Engineer: The target is a GA-like domain-containing protein from Staphylococcus, with this sequence: NGVLDTEQLSEATQAVTNAEQAKTAVDTKLAEVTSDGLVTPDEKSEVDALIQALESAKQTAKEKLNSVPSGTIGKD

The starting design is a 70-residue minibinder: SAAAAAASGSGNIFDLLKIAVEIILDAIDLIFKLIDIIEKSGFKDEAKKLAKKAKKTKKEAKEILDEINN

Backbone model:
């Protein structure tokens, strides 16, 4: 009936991995845009998709934080 | 990776979540550089819409970071 510490660690690690993947996608797109200097309608849509990926990664981190039981160190 | 370093050190679940949010904030700063390029390329209305969206995500990420630290 308690929270599984191993699963919490795995889920928190996944949140970091998701954030790293989203950041890498942003780094890659920025390098592409600055390399050729062209902005196309597809690149605007791609930037929108990158923001959505960051929103998803943020939501994952929020969900893992909220899954921590009351009274755990570092939670109010 | 940052997750591997935290797992091998003395990190805890809140440290891992903090790292995730800090990476998200760093990525959002890069998104603003992309948005600036879009704006300077002449797509000001589109850049404004993207900026509003990125600012909302940034605000929410900062709120999560504050929750972790408090």
């Amino acid at each position: 009936n308690g929270v599984l510490d191993t699963e919490q660690l795995s889920e928190a690690t996944q949140a970091v991995t998701n954030a790293e993947q989203a950041k890498t996608a942003v780094d890659t797109k920025l390098a592409e845009v600055t390399s050729d200097g062209l902005v196309t309608p597809d690149e605007k849509s791609e930037v929108d998709a990158l923001i959505q990926a960051l929103e998803s990664a943020k939501q994952t981190a929020k969900e893992k934080l909220n899954s921590v039981p009351s009274g755990t160190i570092g939670k109010d | 990776s940052a997750a591997a370093a935290a797992a091998s050190g003395s990190g805890n679940i809140f440290d891992l979540l903090k790292i995730a949010v800090e990476i998200i904030l760093d990525a959002i700063d890069l998104i603003f550089k992309l948005i600036d390029i879009i704006e300077k390329s002449g797509f000001k209305d589109e850049a404004k819409k993207l900026a509003k969206k990125a600012k909302k995500t940034k605000k929410e990420a900062k709120e999560i970071l504050d929750e972790i630290n408090n």

Where do they meet?

Analyst: All structures and binding outcomes here are computed, not measured. Binder helix 2 lies along a largely nonpolar, helical surface that includes target A12, V16, A19, V26, L30, V47, I51, L54 and L65. Binder helix 3 runs alongside, reaching the target's charged K44, D48, E55 and K58. Every replacement is made in the best binder so far, called the reference.

Engineer: Binder I23 touches target A19, E20 and K23; L34 touches target K29, L30, V33 and V47; and I38 touches target V39, K44 and V47. Do I23T, L34R and I38E weaken predicted binding?

Analyst: Yes, greatly, so the reference stays. No reliable pose emerges. Putting charges against the target's valines is a plausible cause, though the three replacements cannot be separated.

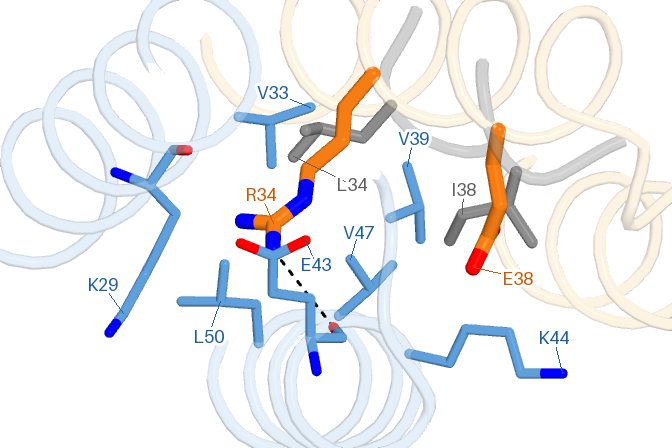
L34R and I38E near target V33, V39 and V47, with old side chains gray, new ones orange and target residues blue. In every panel, a dashed line is a polar contact in that particular model; the text goes by what most predictions agree on, which may be fewer bonds.

Engineer: Binder I13 rests on target Q8 and A12, and L16 on target L9, A12 and V16. Could you check whether I13K with L16W gives the target a stronger predicted partner?

Analyst: No, a weaker one, and both are dropped. The binder's placement is uncertain, but tryptophan may be too bulky here, or lysine may suit the nonpolar patch poorly.

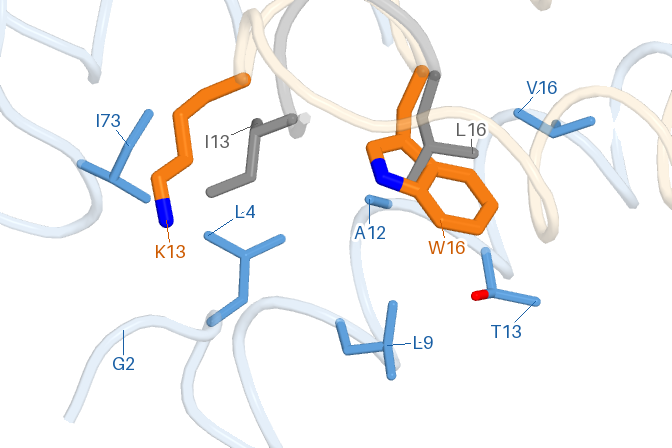
L16W and I13K beside target L9, A12 and V16.

Engineer: Binder A27 meets target K23 and L54, while I13 still meets target Q8 and A12. True or false: I13P with A27G makes a weaker binder in the prediction.

Analyst: False, it is predicted to be stronger and becomes the reference. P13 keeps target Q8, and G27 only grazes target K23, V26 and L54. Binder L30 gains target K23, while I38 loses target K44. Proline may suit the start of helix 2, and glycine may let the helix settle closer.

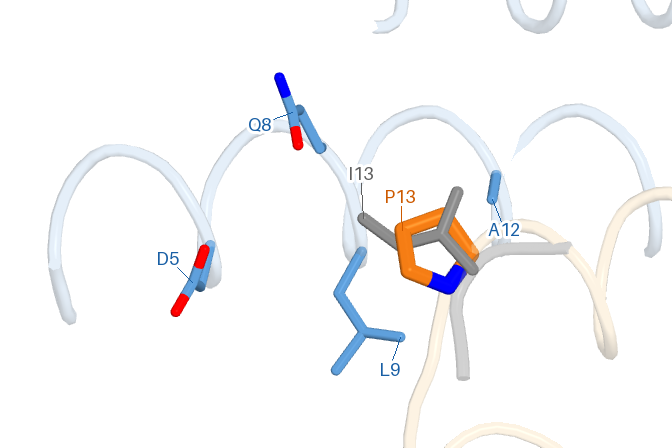
I13P beside target Q8, L9 and A12.

Engineer: Binder F14 contacts target L65, V68, T72 and I73; I23 contacts target A19, E20 and K23; and I37 contacts target V33. Do F14V, I23T and I37L weaken modelled binding?

Analyst: No, they strengthen it, and all three carry forward. V14 meets target V68 and G74, while T23 and L37 keep their predecessors' partners. Valine may fit more easily by the target loop, and threonine may suit its charged neighbours. Evidently I23T can be accommodated, which points suspicion in the first design toward the added charges.

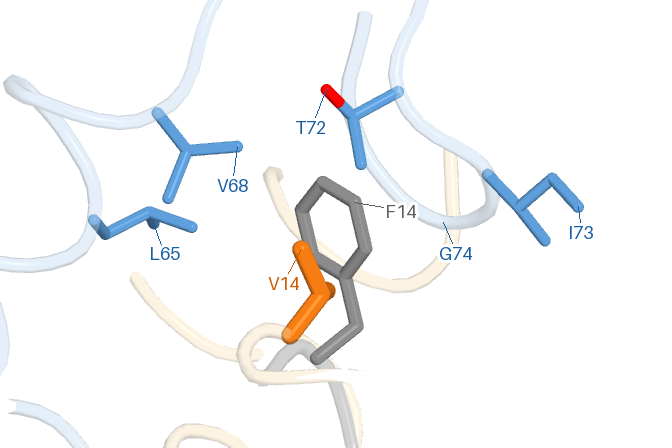
F14V near target L65, V68, I73 and G74.

Engineer: Binder I24 sits against target A19, A57 and K58, while I35 has no consistent partner. Would I24F with I35L give the target a stronger partner than the reference?

Analyst: No, a far weaker one is predicted, so neither is kept. There is no dependable pose to inspect. I suspect the ring cannot fit where the helices approach closely over the target's alanines, although I35L could contribute.

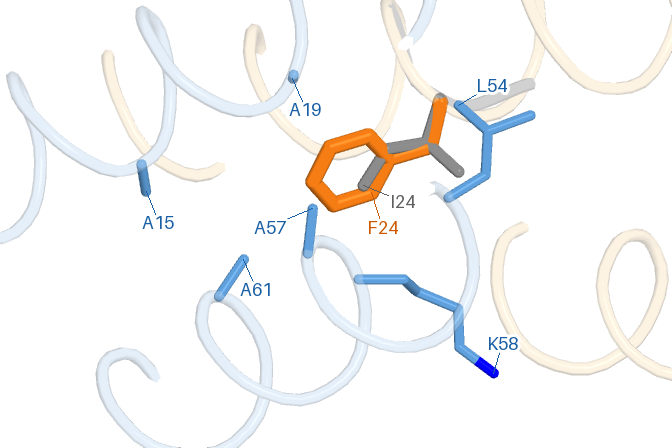
I24F among target A19, A57 and K58.

Engineer: Binder N12 brushes target T72 and I73; L17 contacts target A12, A61, K64 and L65; and I31 contacts target V26, L50, I51 and L54. True or false: N12Q, L17F and I31L make a weaker predicted binder.

Analyst: True, much weaker, and the reference stands. Q12 grazes target L4, F17 trades target A61 for A15, and L31 loses target L50. Binder V14 and E67 also lose target V68 and L65, respectively, suggesting that the altered shapes unseat this end of the interface.

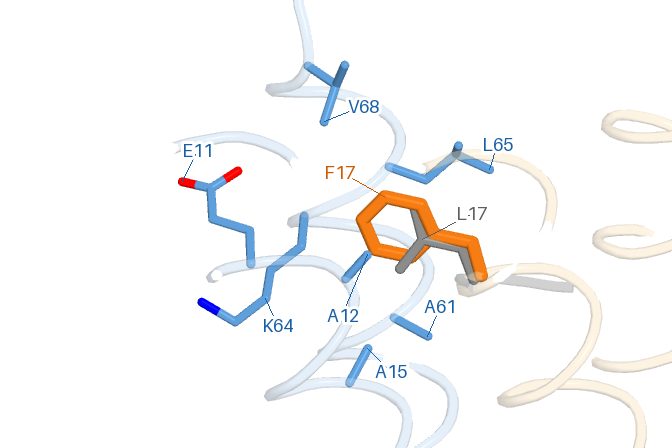
L17F amid target A12, A15, A61 and L65.

Engineer: Binder P13 touches target Q8, and T23 touches target A19, E20 and K23. Does restoring the isoleucines, with P13I and T23I, weaken predicted binding?

Analyst: Yes, it does, so proline and threonine stay. I13 adds target L9 and A12, and I23 keeps the same partners. However, binder V14, L16 and L30 lose target V68, L9 and K23, respectively. Extra contact at one position may cost fit elsewhere.

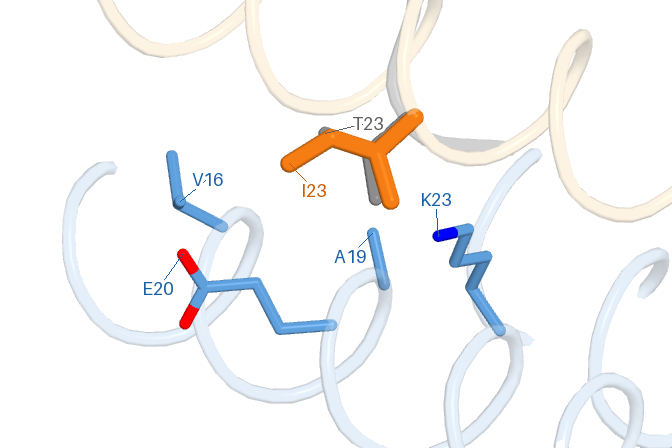
T23I beside target A19, E20 and K23.

Engineer: Binder P13 lies on target Q8, K33 lies on target L30, and I35 makes no lasting contact. Could you check whether P13Y, K33L and I35Y yield a stronger predicted partner?

Analyst: No, a much weaker one, and none is retained. The complex has no trustworthy arrangement, so contacts cannot explain this. Tyrosine might crowd the start of helix 2.

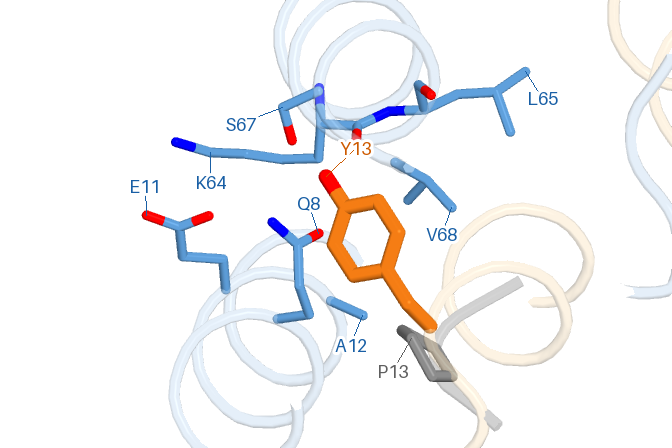
P13Y, laid onto the earlier design's pose, near target Q8, K64 and V68.

Engineer: Binder N12 skims target T72 and I73; L17 meets target A12, A61, K64 and L65; and L34 meets target K29, L30, V33 and V47. True or false: N12S, L17G and L34F weaken computed binding.

Analyst: True, by a large margin, leaving the reference unchanged. With no clear pose, I can only infer a cause. Glycine removes a well-surrounded side chain and may loosen the helix, while phenylalanine may overfill the space at binder position 34.

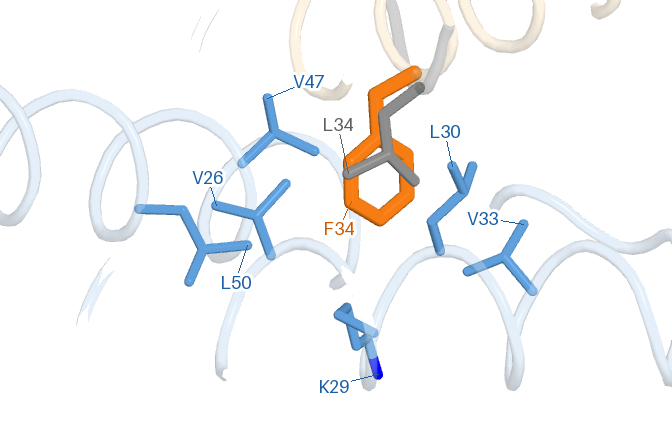
L34F near target K29, L30, V33 and V47.

Engineer: On helix 3, binder L50 touches target V47, D48 and I51. Does L50M weaken predicted binding?

Analyst: No, it strengthens it, giving a new reference. M50 keeps those partners and adds target K44. This replacement comes alone, so it earns the credit. Its longer, flexible side chain probably follows the surface better and reaches the lysine's hydrocarbon stem.

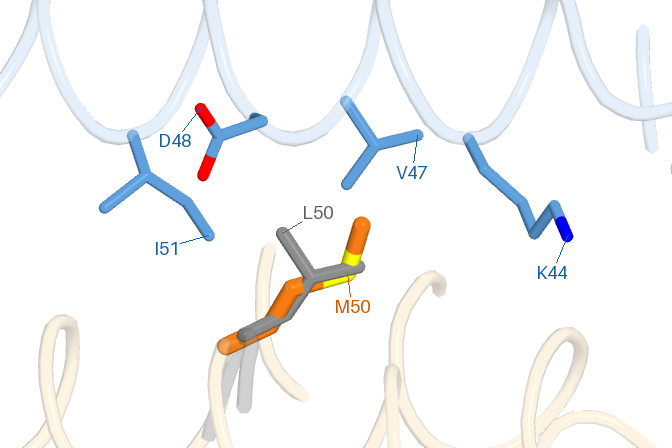
L50M against target K44, V47, D48 and I51.

Engineer: Binder L17 contacts target A12, A61, K64 and L65; K33 contacts target L30; and I38 contacts target V39 and V47. Do L17F, K33A and I38T give the target a stronger predicted partner?

Analyst: No, a roughly equivalent one, so the reference holds. F17 again exchanges target A61 for A15, A33 keeps target L30, and T38 makes only glancing contact. Binder E67 loses target L65, but S41 gains a hydrogen bond to the target's V39 backbone, and binder I35 and F43 gain target I51 and T40. Gains may offset losses. L17F is therefore not always costly, despite its earlier appearance.

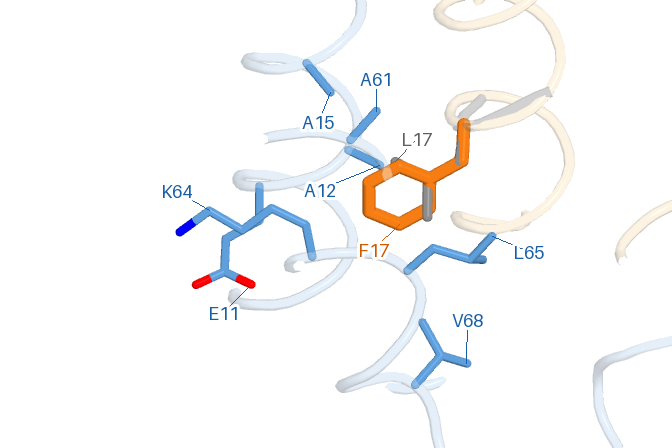
L17F beside target A12, A15, K64 and L65.

Engineer: Binder A4 has no regular partner; L30 touches target K23, D27 and L30; and I31 touches target V26, L50, I51 and L54. True or false: A4L, L30N and I31M make a weaker binder.

Analyst: False, it is predicted to be stronger, and all three enter the reference. L4 reaches target V16. N30 hydrogen-bonds to target D27 while still touching target L30, and M31 adds target V47 to the old partners. Pairing an amide with aspartate and extending nonpolar packing could both help, but no replacement is isolated.

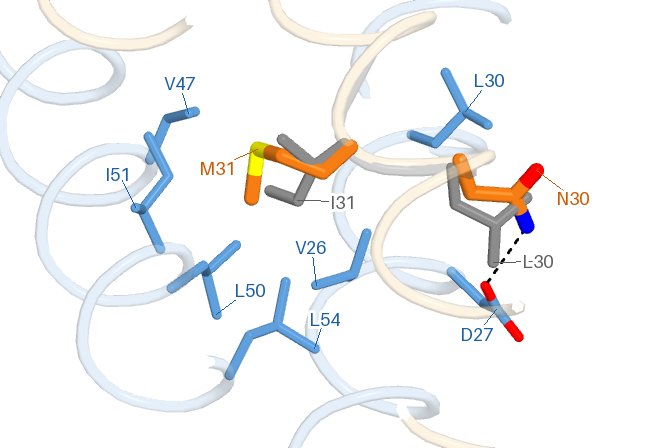
I31M and L30N near target V26, D27, V47 and I51.

Engineer: Binder P13 now meets target L4 and Q8; L16 meets target L9, A12 and V16; and E67 meets target L65. Do P13K, L16V and E67K weaken modelled binding?

Analyst: Yes, severely, and they are discarded. K13 hydrogen-bonds to target S67 and the backbone of target K64, but binder V16 retains only target A12, and K67 has no stable contact. The new hydrogen bonds apparently cannot repay the lost nonpolar packing.

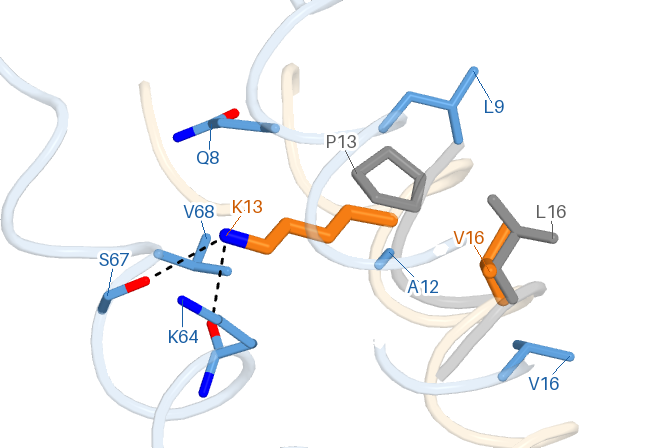
P13K and L16V near target L9, A12, K64 and S67.

Engineer: Binder L16 spans target L9, A12 and V16; T23 touches target A19, E20 and K23; and I68 touches target L65. Could you check whether L16S, T23Q and I68H give a stronger predicted partner?

Analyst: No, a far weaker one, so the reference remains. S16 keeps only target A12, Q23 keeps only target A19, and H68 stays on target L65. Binder A20 loses target A15. Shortening residue 16 again accompanies a large loss, suggesting that leucine's reach matters, though it never changes alone.

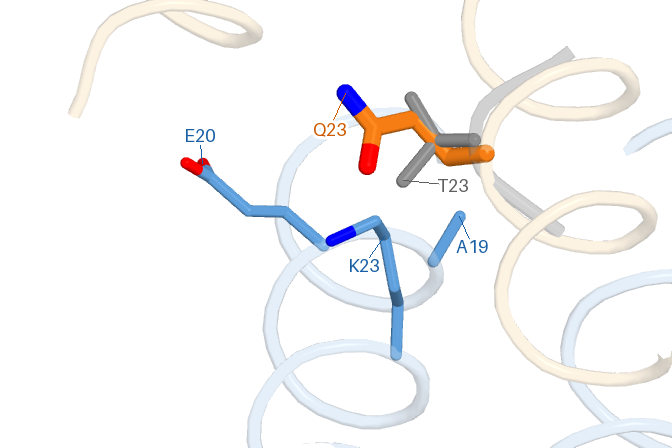
T23Q beside target A19, E20 and K23.

Engineer: Binder D26 rests on target K23, I28 grazes target L54, and E67 rests on target L65. True or false: D26N, I28L and E67I make a weaker binder.

Analyst: False; predicted binding barely shifts, and they are not adopted. N26 keeps target K23, L28 sits more firmly on target L54, and I67 only brushes target L65 and G74. These small changes may cancel or simply matter little.

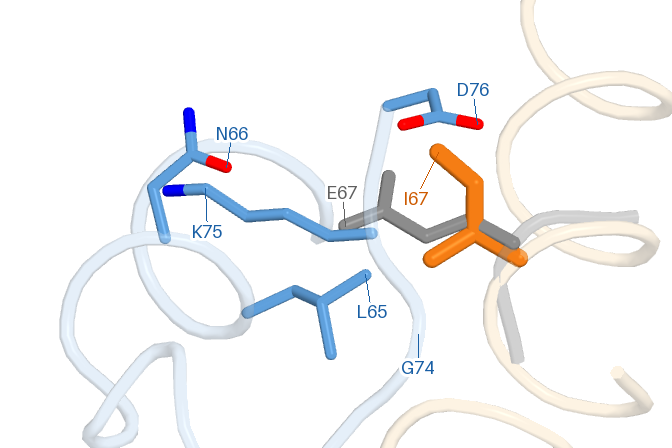
E67I near target L65, N66 and G74.

Engineer: In the binder's loop, F43 touches target V39 and K44. Does F43M weaken binding?

Analyst: No, predicted binding looks unaffected, and phenylalanine stays. M43 keeps both partners and adds target T40. Either nonpolar side chain seems able to cover this edge.

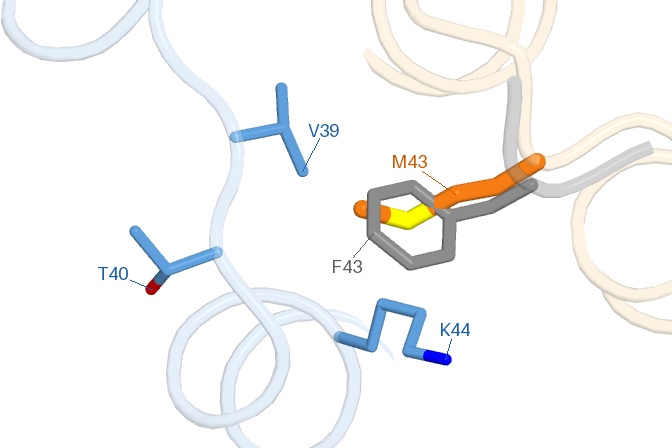
F43M beside target V39, T40 and K44.

Engineer: Which design is best overall?

Analyst: The one carrying A4L, I13P, F14V, I23T, A27G, L30N, I31M, I37L and L50M, which is predicted to bind far better than the start: SAALAAASGSGNPVDLLKIAVETILDGIDNMFKLIDLIEKSGFKDEAKKMAKKAKKTKKEAKEILDEINN

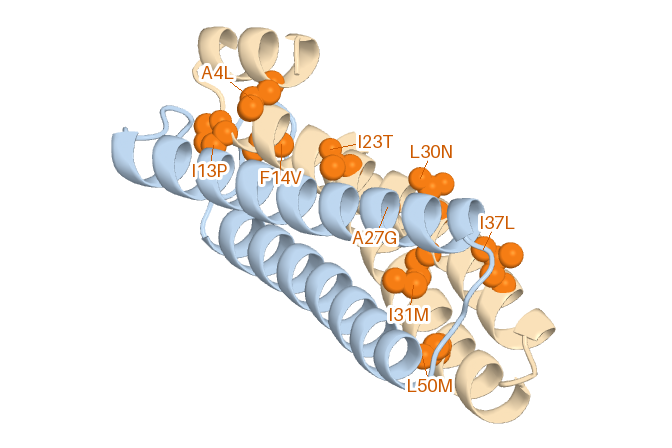
The final complex, with the target pale blue, the binder pale orange and side chains that differ from the start as orange spheres.

Engineer: What does this target want from a binder?

Analyst: The predictions favor a closely fitted aliphatic stripe along helix 2. Binder L16 and L17 cover target L9, A12, V16 and L65; I24 fits over target A19 and A57; and M31 and L34 cover the patch around target V26, V33 and V47. On helix 3, methionine at binder position 50 is the only gain traced to a single replacement.

At the borders, they favor polar side chains, with binder T23 beside target E20 and K23, and N30 bonded to target D27. Binder E46, K53 and E60 form salt bridges with target K44, D48 and K58, though their value is untested. Compact residues at binder positions 13, 14 and 27 also belong to favored combinations.

The predictions argue against charges at binder positions 34 and 38, aromatic rings at 24 and 34, and shrinking or enlarging L16, although all these warnings come from grouped replacements. Overall, they favor added contacts that leave the central packing intact.